Interviewer: The target is the Lrp/AsnC ligand binding domain-containing protein from Odinarchaeota yellowstonii.

Target sequence: MTVVFMLVEVETGRIHDVLEKMKLIEGVKELYAITGPYDIIAKVSAKDMETVKNIVEKIHGIDGIVRTLSSIVLPF

Starting binder: SKTVDAAIIERNGKEVSFYSDDDPDSDILLALLQKFIATGEEEEIKELDDATVTFSRVKIGEFTFYIGRMEKKN

All structures and binding outcomes here come from computational prediction rather than measurement.

What happens in the first trial, with the binder mutations Phe65Leu + Arg69Tyr?

Designer: The modelled interface deteriorates sharply, and no reliable binding arrangement emerges. In the starting design, our template, both positions lie on strand 5: Phe65 rests against the target's Phe5 and Ile41, while Arg69 forms a salt bridge with its Glu9. The pair removes an aromatic ring and a charge together, so neither loss can be singled out.

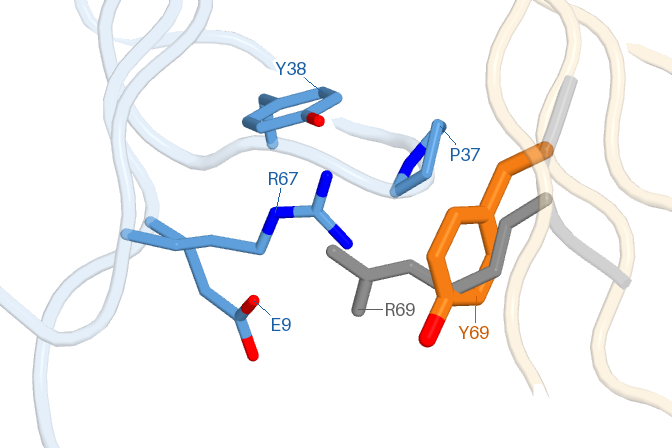
Arg69Tyr near target Glu9, Pro37, Tyr38 and Arg67, with the old side chain gray, the new one orange and target residues blue. Dashes in these pictures mark polar contacts in a single prediction; the description keeps to bonds found in a majority of the models.

Interviewer: What about Gly61Lys, in a binder loop?

Designer: It is predicted to be helpful. Glycine has no lasting contact with the target, whereas lysine reaches the target's Glu30 and forms a salt bridge. That added charge pairing probably explains the gain, and Lys61 joins the template.

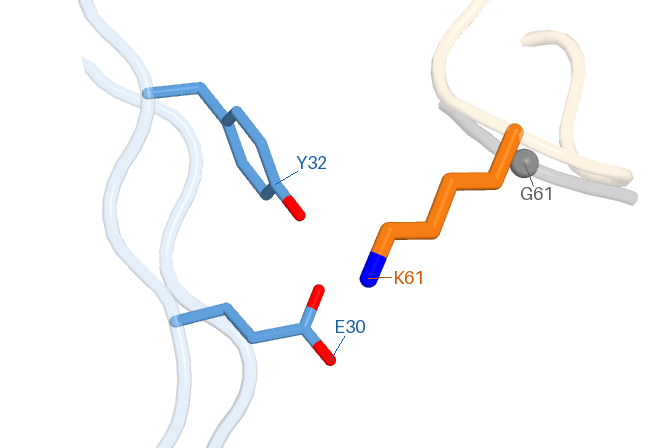
Gly61Lys with target Glu30 and Tyr32.

Interviewer: And Ile60Val + Arg69Tyr?

Designer: The modelled interface deteriorates. On strand 4, Ile60 touches the target's Tyr32 and Ile41, but the shorter valine reaches only Tyr32. Tyr69 gives up the salt bridge to target Glu9 and lies against target Pro37 and Arg67. The binder's Ser17 also loses its hydrogen bond to target Ser71.

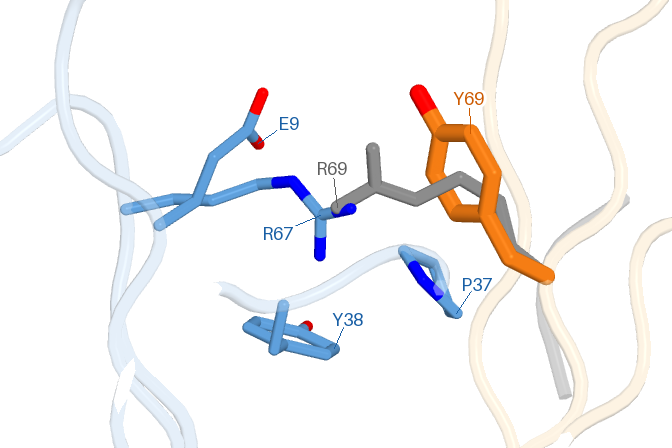
Arg69Tyr with target Glu9, Pro37, Tyr38 and Arg67.

Interviewer: How does Ile60Val do alone?

Designer: It is predicted to be harmful by itself. Contact with target Ile41 disappears again, and the binder's Ile67 loses touch with target Pro37. A new hydrogen bond from Lys61 to target Tyr32 does not compensate. Valine is just one carbon smaller, but that carbon seems to matter for filling this hydrophobic patch.

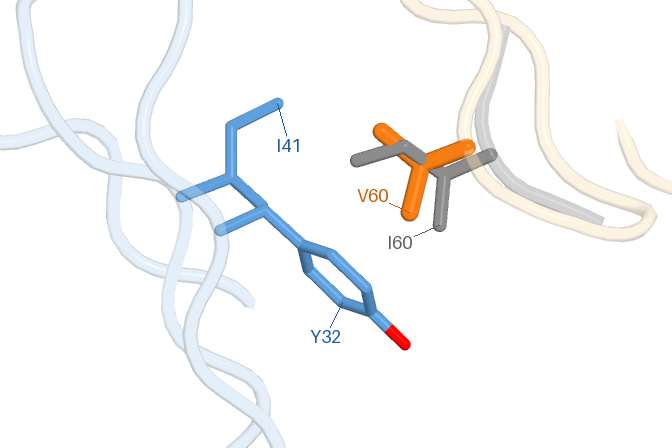
Ile60Val with target Tyr32 and Ile41.

Interviewer: What does Val16Phe do on strand 2?

Designer: The modelled interface deteriorates. Valine sits against the target's Val73, while phenylalanine meets its Leu74 instead. One hydrophobic contact replaces another, so the contacts alone don't explain the decline.

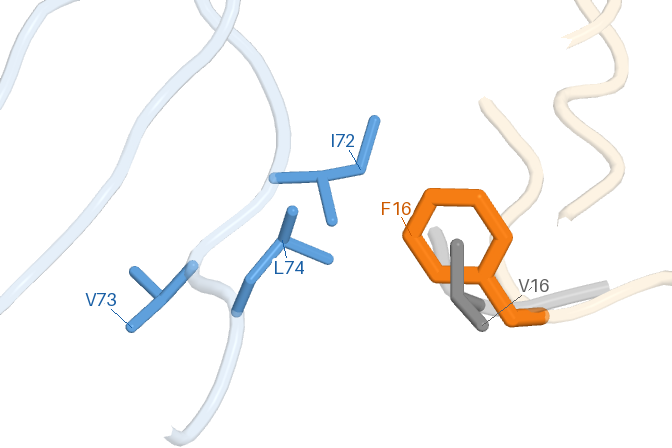
Val16Phe with target Ile72, Val73 and Leu74.

Interviewer: Next is Asp5Trp + Arg69Tyr.

Designer: This pair is predicted to be very harmful. Asp5, on strand 1, hydrogen-bonds to the target's Tyr38 and forms a salt bridge with its Arg67. Tryptophan touches both but makes neither bond, and Tyr69 drops the bridge to target Glu9. Binder Ser17 and Ile67 also lose their contacts with target Ser71 and Pro37, respectively. Bulk seems a poor substitute for these polar pairings, though the mutations' shares are unclear.

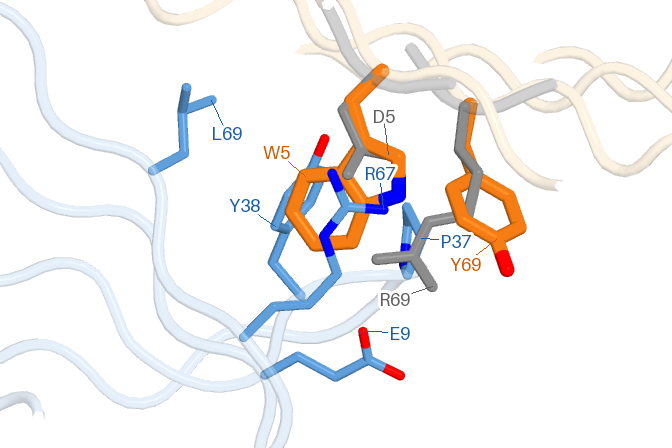
Asp5Trp + Arg69Tyr with target Glu9, Pro37, Tyr38, Arg67 and Leu69.

Interviewer: And Thr3Ser + Phe18Lys?

Designer: The pair is predicted to be harmless, but no real help. On strand 1, Ser3 hydrogen-bonds to the target's Arg67, which threonine only grazes in this comparison. On strand 2, Lys18 loses the backbone hydrogen bond between Phe18 and target Ser71. Gain and loss may cancel, and the template stays as it is.

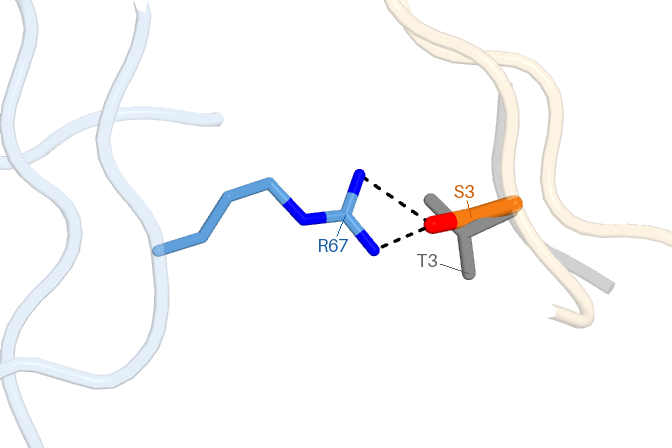
Thr3Ser with target Arg67.

Interviewer: What comes of Phe65Arg + Ile67Arg?

Designer: The prediction deteriorates drastically, leaving no trustworthy model of the complex. In the template, these strand 5 residues cover the target's Phe5, Ile41, Leu7, Pro37 and Tyr38. Burying charged groups against such a nonpolar surface is probably costly, because they shed water without finding oppositely charged partners.

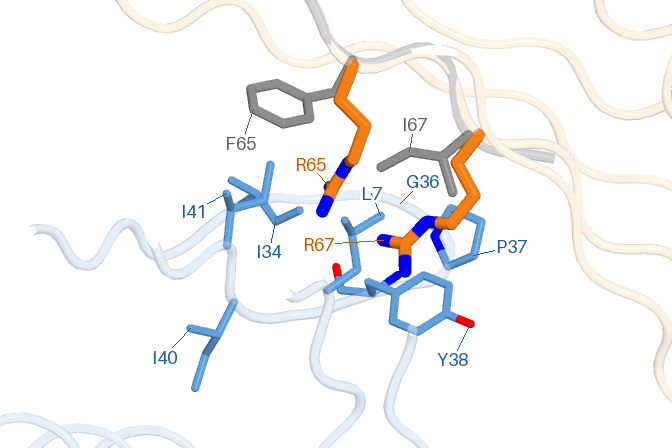
Phe65Arg + Ile67Arg laid onto the earlier design's pose, with target Leu7, Ile34, Pro37, Tyr38 and Ile41.

Interviewer: How about Ile60Arg + Phe65Ile?

Designer: Here the modelled interface deteriorates greatly. Arg60 keeps target Tyr32, trades Ile41 for Ile34 and hydrogen-bonds to the backbone of target Ala33. Ile65 leaves target Phe5 and touches Leu7, Ile34 and Ile41. Among other shifts, the binder's Arg11 replaces Lys61 as the partner of target Glu30 and comes close to the like-charged target Lys43. The binder appears to settle differently, with new contacts that fail to replace the original fit.

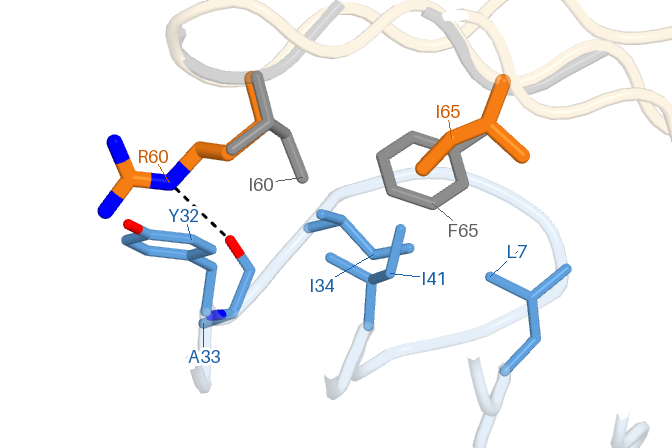
Ile60Arg + Phe65Ile, with the old binder laid onto the new pose, near target Leu7, Tyr32, Ala33, Ile34 and Ile41.

Interviewer: What does Ala7Leu do on strand 1?

Designer: The modelled interface improves. Alanine only brushes the target's Leu69, while leucine nestles against both that residue and the target's own Leu7. The longer side chain probably fills spare room between hydrophobic surfaces. It is carried forward.

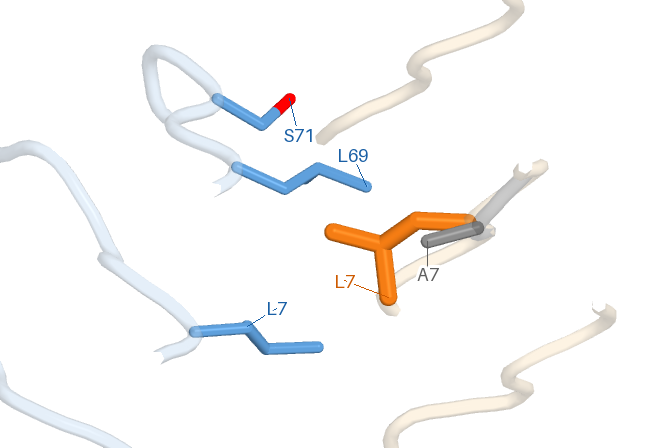
Ala7Leu with target Leu7, Leu69 and Ser71.

Interviewer: And Ser56Leu + Ile67Ala?

Designer: Together they are predicted to be harmful. Leu56, on strand 4, makes firmer contact with target Pro37 than serine does, but Ala67 hardly reaches the target's Leu7 and Tyr38, which isoleucine covers. Binder Asp5 exchanges packing against target Tyr38 for a salt bridge with target Arg67. The gap left by alanine is a plausible cause, though it isn't tested alone.

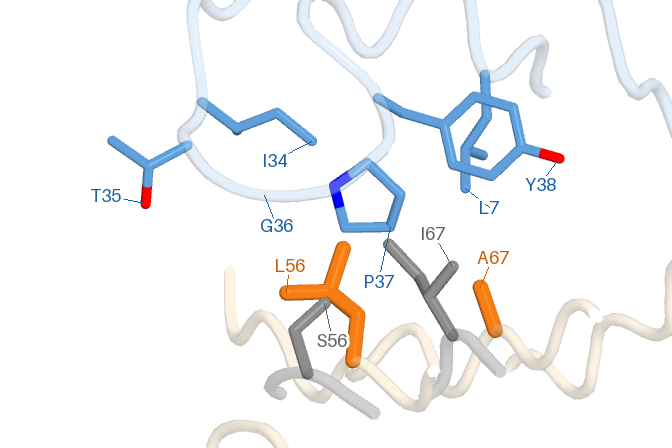
Ser56Leu + Ile67Ala with target Leu7, Ile34, Thr35, Gly36, Pro37 and Tyr38.

Interviewer: What about Ser17Gly + Arg69Tyr?

Designer: With these, the modelled interface improves, and both enter the template. On strand 2, Gly17 gives up serine's hydrogen bonds to target Ser71 and the backbone of Ile72. Tyr69 loses the bridge to target Glu9, but lies against target Arg67 without arginine's like-charge repulsion. Binder Asp5 gains a salt bridge to that arginine, while its packing against target Tyr38 fades, as does Thr3's against target Arg67. Relieved repulsion might contribute, but the contacts offer no clear explanation.

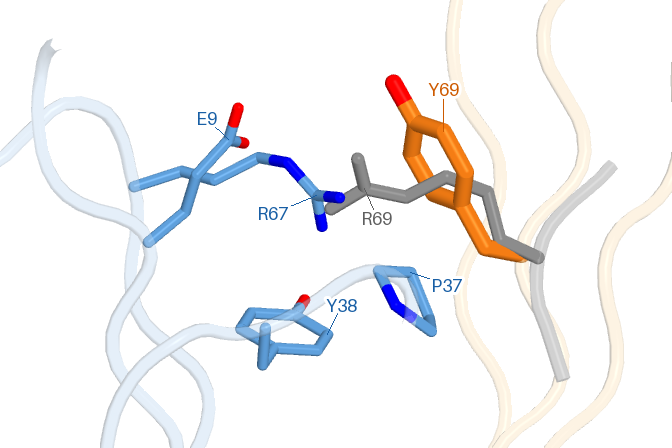
Arg69Tyr with target Glu9, Pro37, Tyr38 and Arg67.

Interviewer: Then Phe18Tyr + Ile60Val?

Designer: The combination is predicted to be harmful. Tyr18 preserves the backbone hydrogen bond to target Ser71, while Val60 once more falls short of target Ile41. Since Ile60Val hurts the prediction alone, it is the likelier cause.

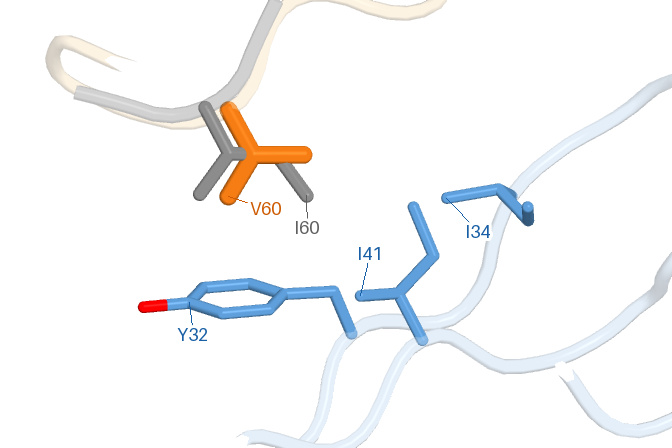
Ile60Val with target Tyr32, Ile34 and Ile41.

Interviewer: How does Ile9Phe + Phe65Val fare?

Designer: The modelled interface deteriorates severely, and the binder has no dependable placement. Both original residues, Ile9 on strand 1 and Phe65 on strand 5, touch the target's Phe5. Moving the aromatic ring from one position to the other apparently cannot reproduce their fit.

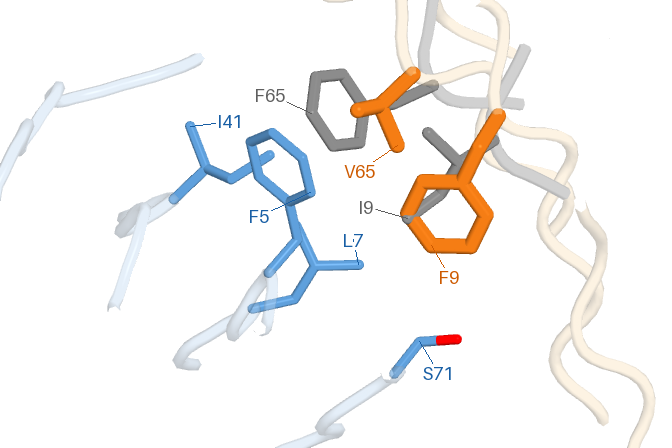
Ile9Phe + Phe65Val with target Phe5, Leu7, Ile41 and Ser71.

Interviewer: And Val58Leu + Ile67Trp?

Designer: That pair is predicted to do considerable harm. Leu58, on strand 4, touches target Ile34 just as valine does. Trp67 keeps the target's Leu7 and Pro37 but loses Tyr38, and binder Ile60 parts from target Ile41. The added bulk may prop the surfaces apart.

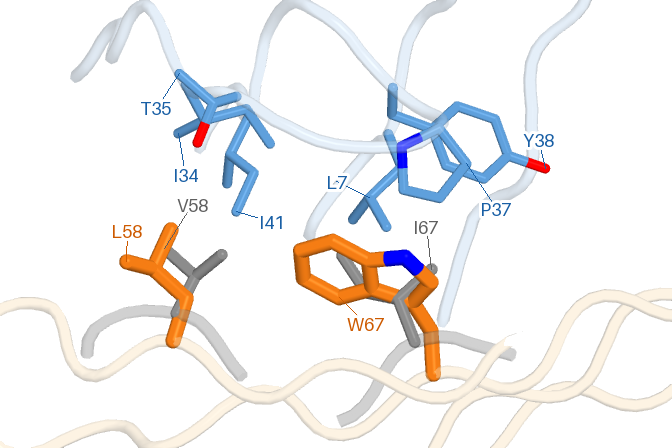
Val58Leu + Ile67Trp with target Leu7, Ile34, Thr35, Pro37, Tyr38 and Ile41.

Interviewer: What happens with Phe65Trp?

Designer: The modelled interface deteriorates markedly, even though tryptophan still touches the target's Phe5 and Ile41. Binder Ile60 loses target Ile41 as Val58 gains it, and Asp5 and Tyr69 add contacts with target Tyr38 and Arg67, respectively. The contacts don't account for so large a drop, but the site may be closely matched to phenylalanine's shape.

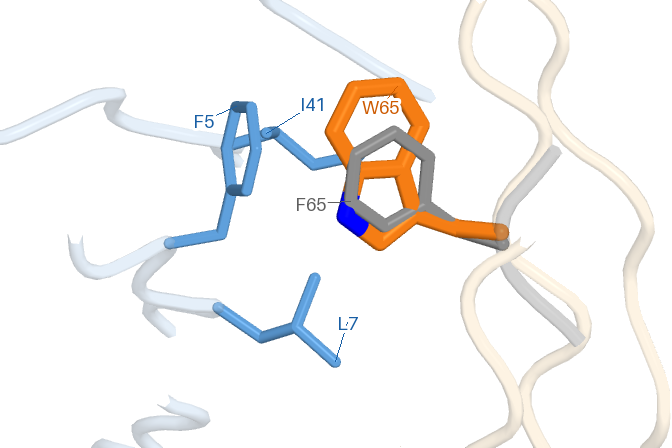
Phe65Trp with target Phe5, Leu7 and Ile41.

Interviewer: And Ser56Lys?

Designer: The modelled interface is essentially unchanged. Serine skims the target's loop region from Thr35 to Pro37, whereas lysine lies along Thr35 and Gly36 and hydrogen-bonds to Thr35. Restraining a flexible side chain may cost about as much as those contacts return. The template keeps serine.

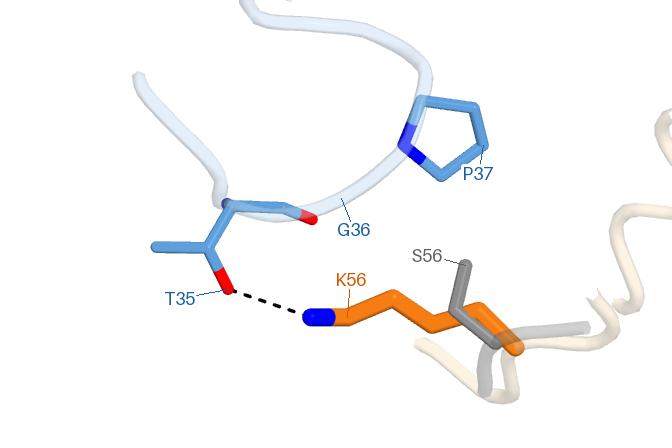
Ser56Lys with target Thr35, Gly36 and Pro37.

Interviewer: What about Thr3Ile + Tyr69Arg?

Designer: They are predicted to be helpful, and both are kept. Thr3 has no persistent contact in this template, but isoleucine leans against the target's Arg67, whose stem offers nonpolar surface. Arg69 restores the salt bridge with target Glu9, along with the like charge near target Arg67, and binder Asp5 regains its packing against target Tyr38. Either mutation could be responsible.

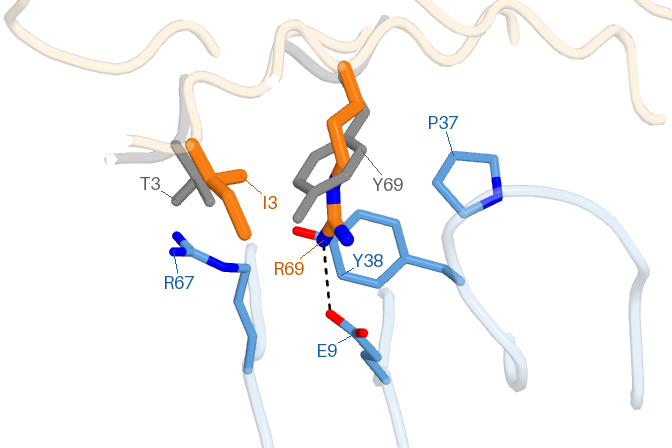
Thr3Ile + Tyr69Arg with target Glu9, Pro37, Tyr38 and Arg67.

Interviewer: Which design is best overall?

Designer: This last template, which carries Thr3Ile + Ala7Leu + Ser17Gly + Gly61Lys. Its modelled interface is far better than the starting one and is predicted with confidence.

Final binder: SKIVDALIIERNGKEVGFYSDDDPDSDILLALLQKFIATGEEEEIKELDDATVTFSRVKIKEFTFYIGRMEKKN

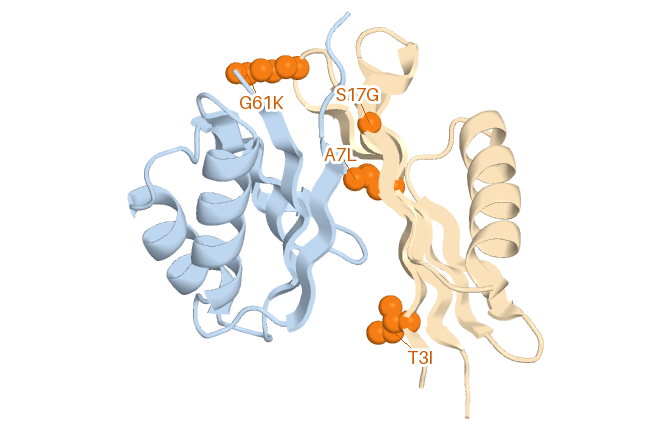
The final complex, with the target pale blue, the binder pale orange and side chains that differ from the start as orange spheres.

Interviewer: So what does this target want from a binder?

Designer: The predictions favor closely fitted hydrophobic side chains over the target's strands. Binder Phe65 covers target Phe5 and Ile41, and every variant replacing it fares far worse, although only tryptophan is tested alone. Ile9 and Phe63 also meet target Phe5. Ile60 has the length to reach target Ile41, Val58 meets target Ile34, Ile67 spans target Leu7, Pro37 and Tyr38, and leucine at binder position 7 reaches target Leu7 and Leu69.

Around that core, they favor complementary charges, most clearly Lys61 opposite target Glu30. The best design also pairs Asp5 with target Arg67 and Tyr38, and Arg69 with target Glu9, though tyrosine at binder position 69 appears in an improvement too. Binder Val16 and Phe18 make backbone hydrogen bonds to target Leu74 and Ser71. Ile3 and Gly17 are supported only as parts of paired mutations.

The predictions argue against putting charges into the hydrophobic core, shortening Ile60, or enlarging residues that already fit, such as Val16 and Phe65. Added size seems to pay where there is room to fill or a charged partner within reach.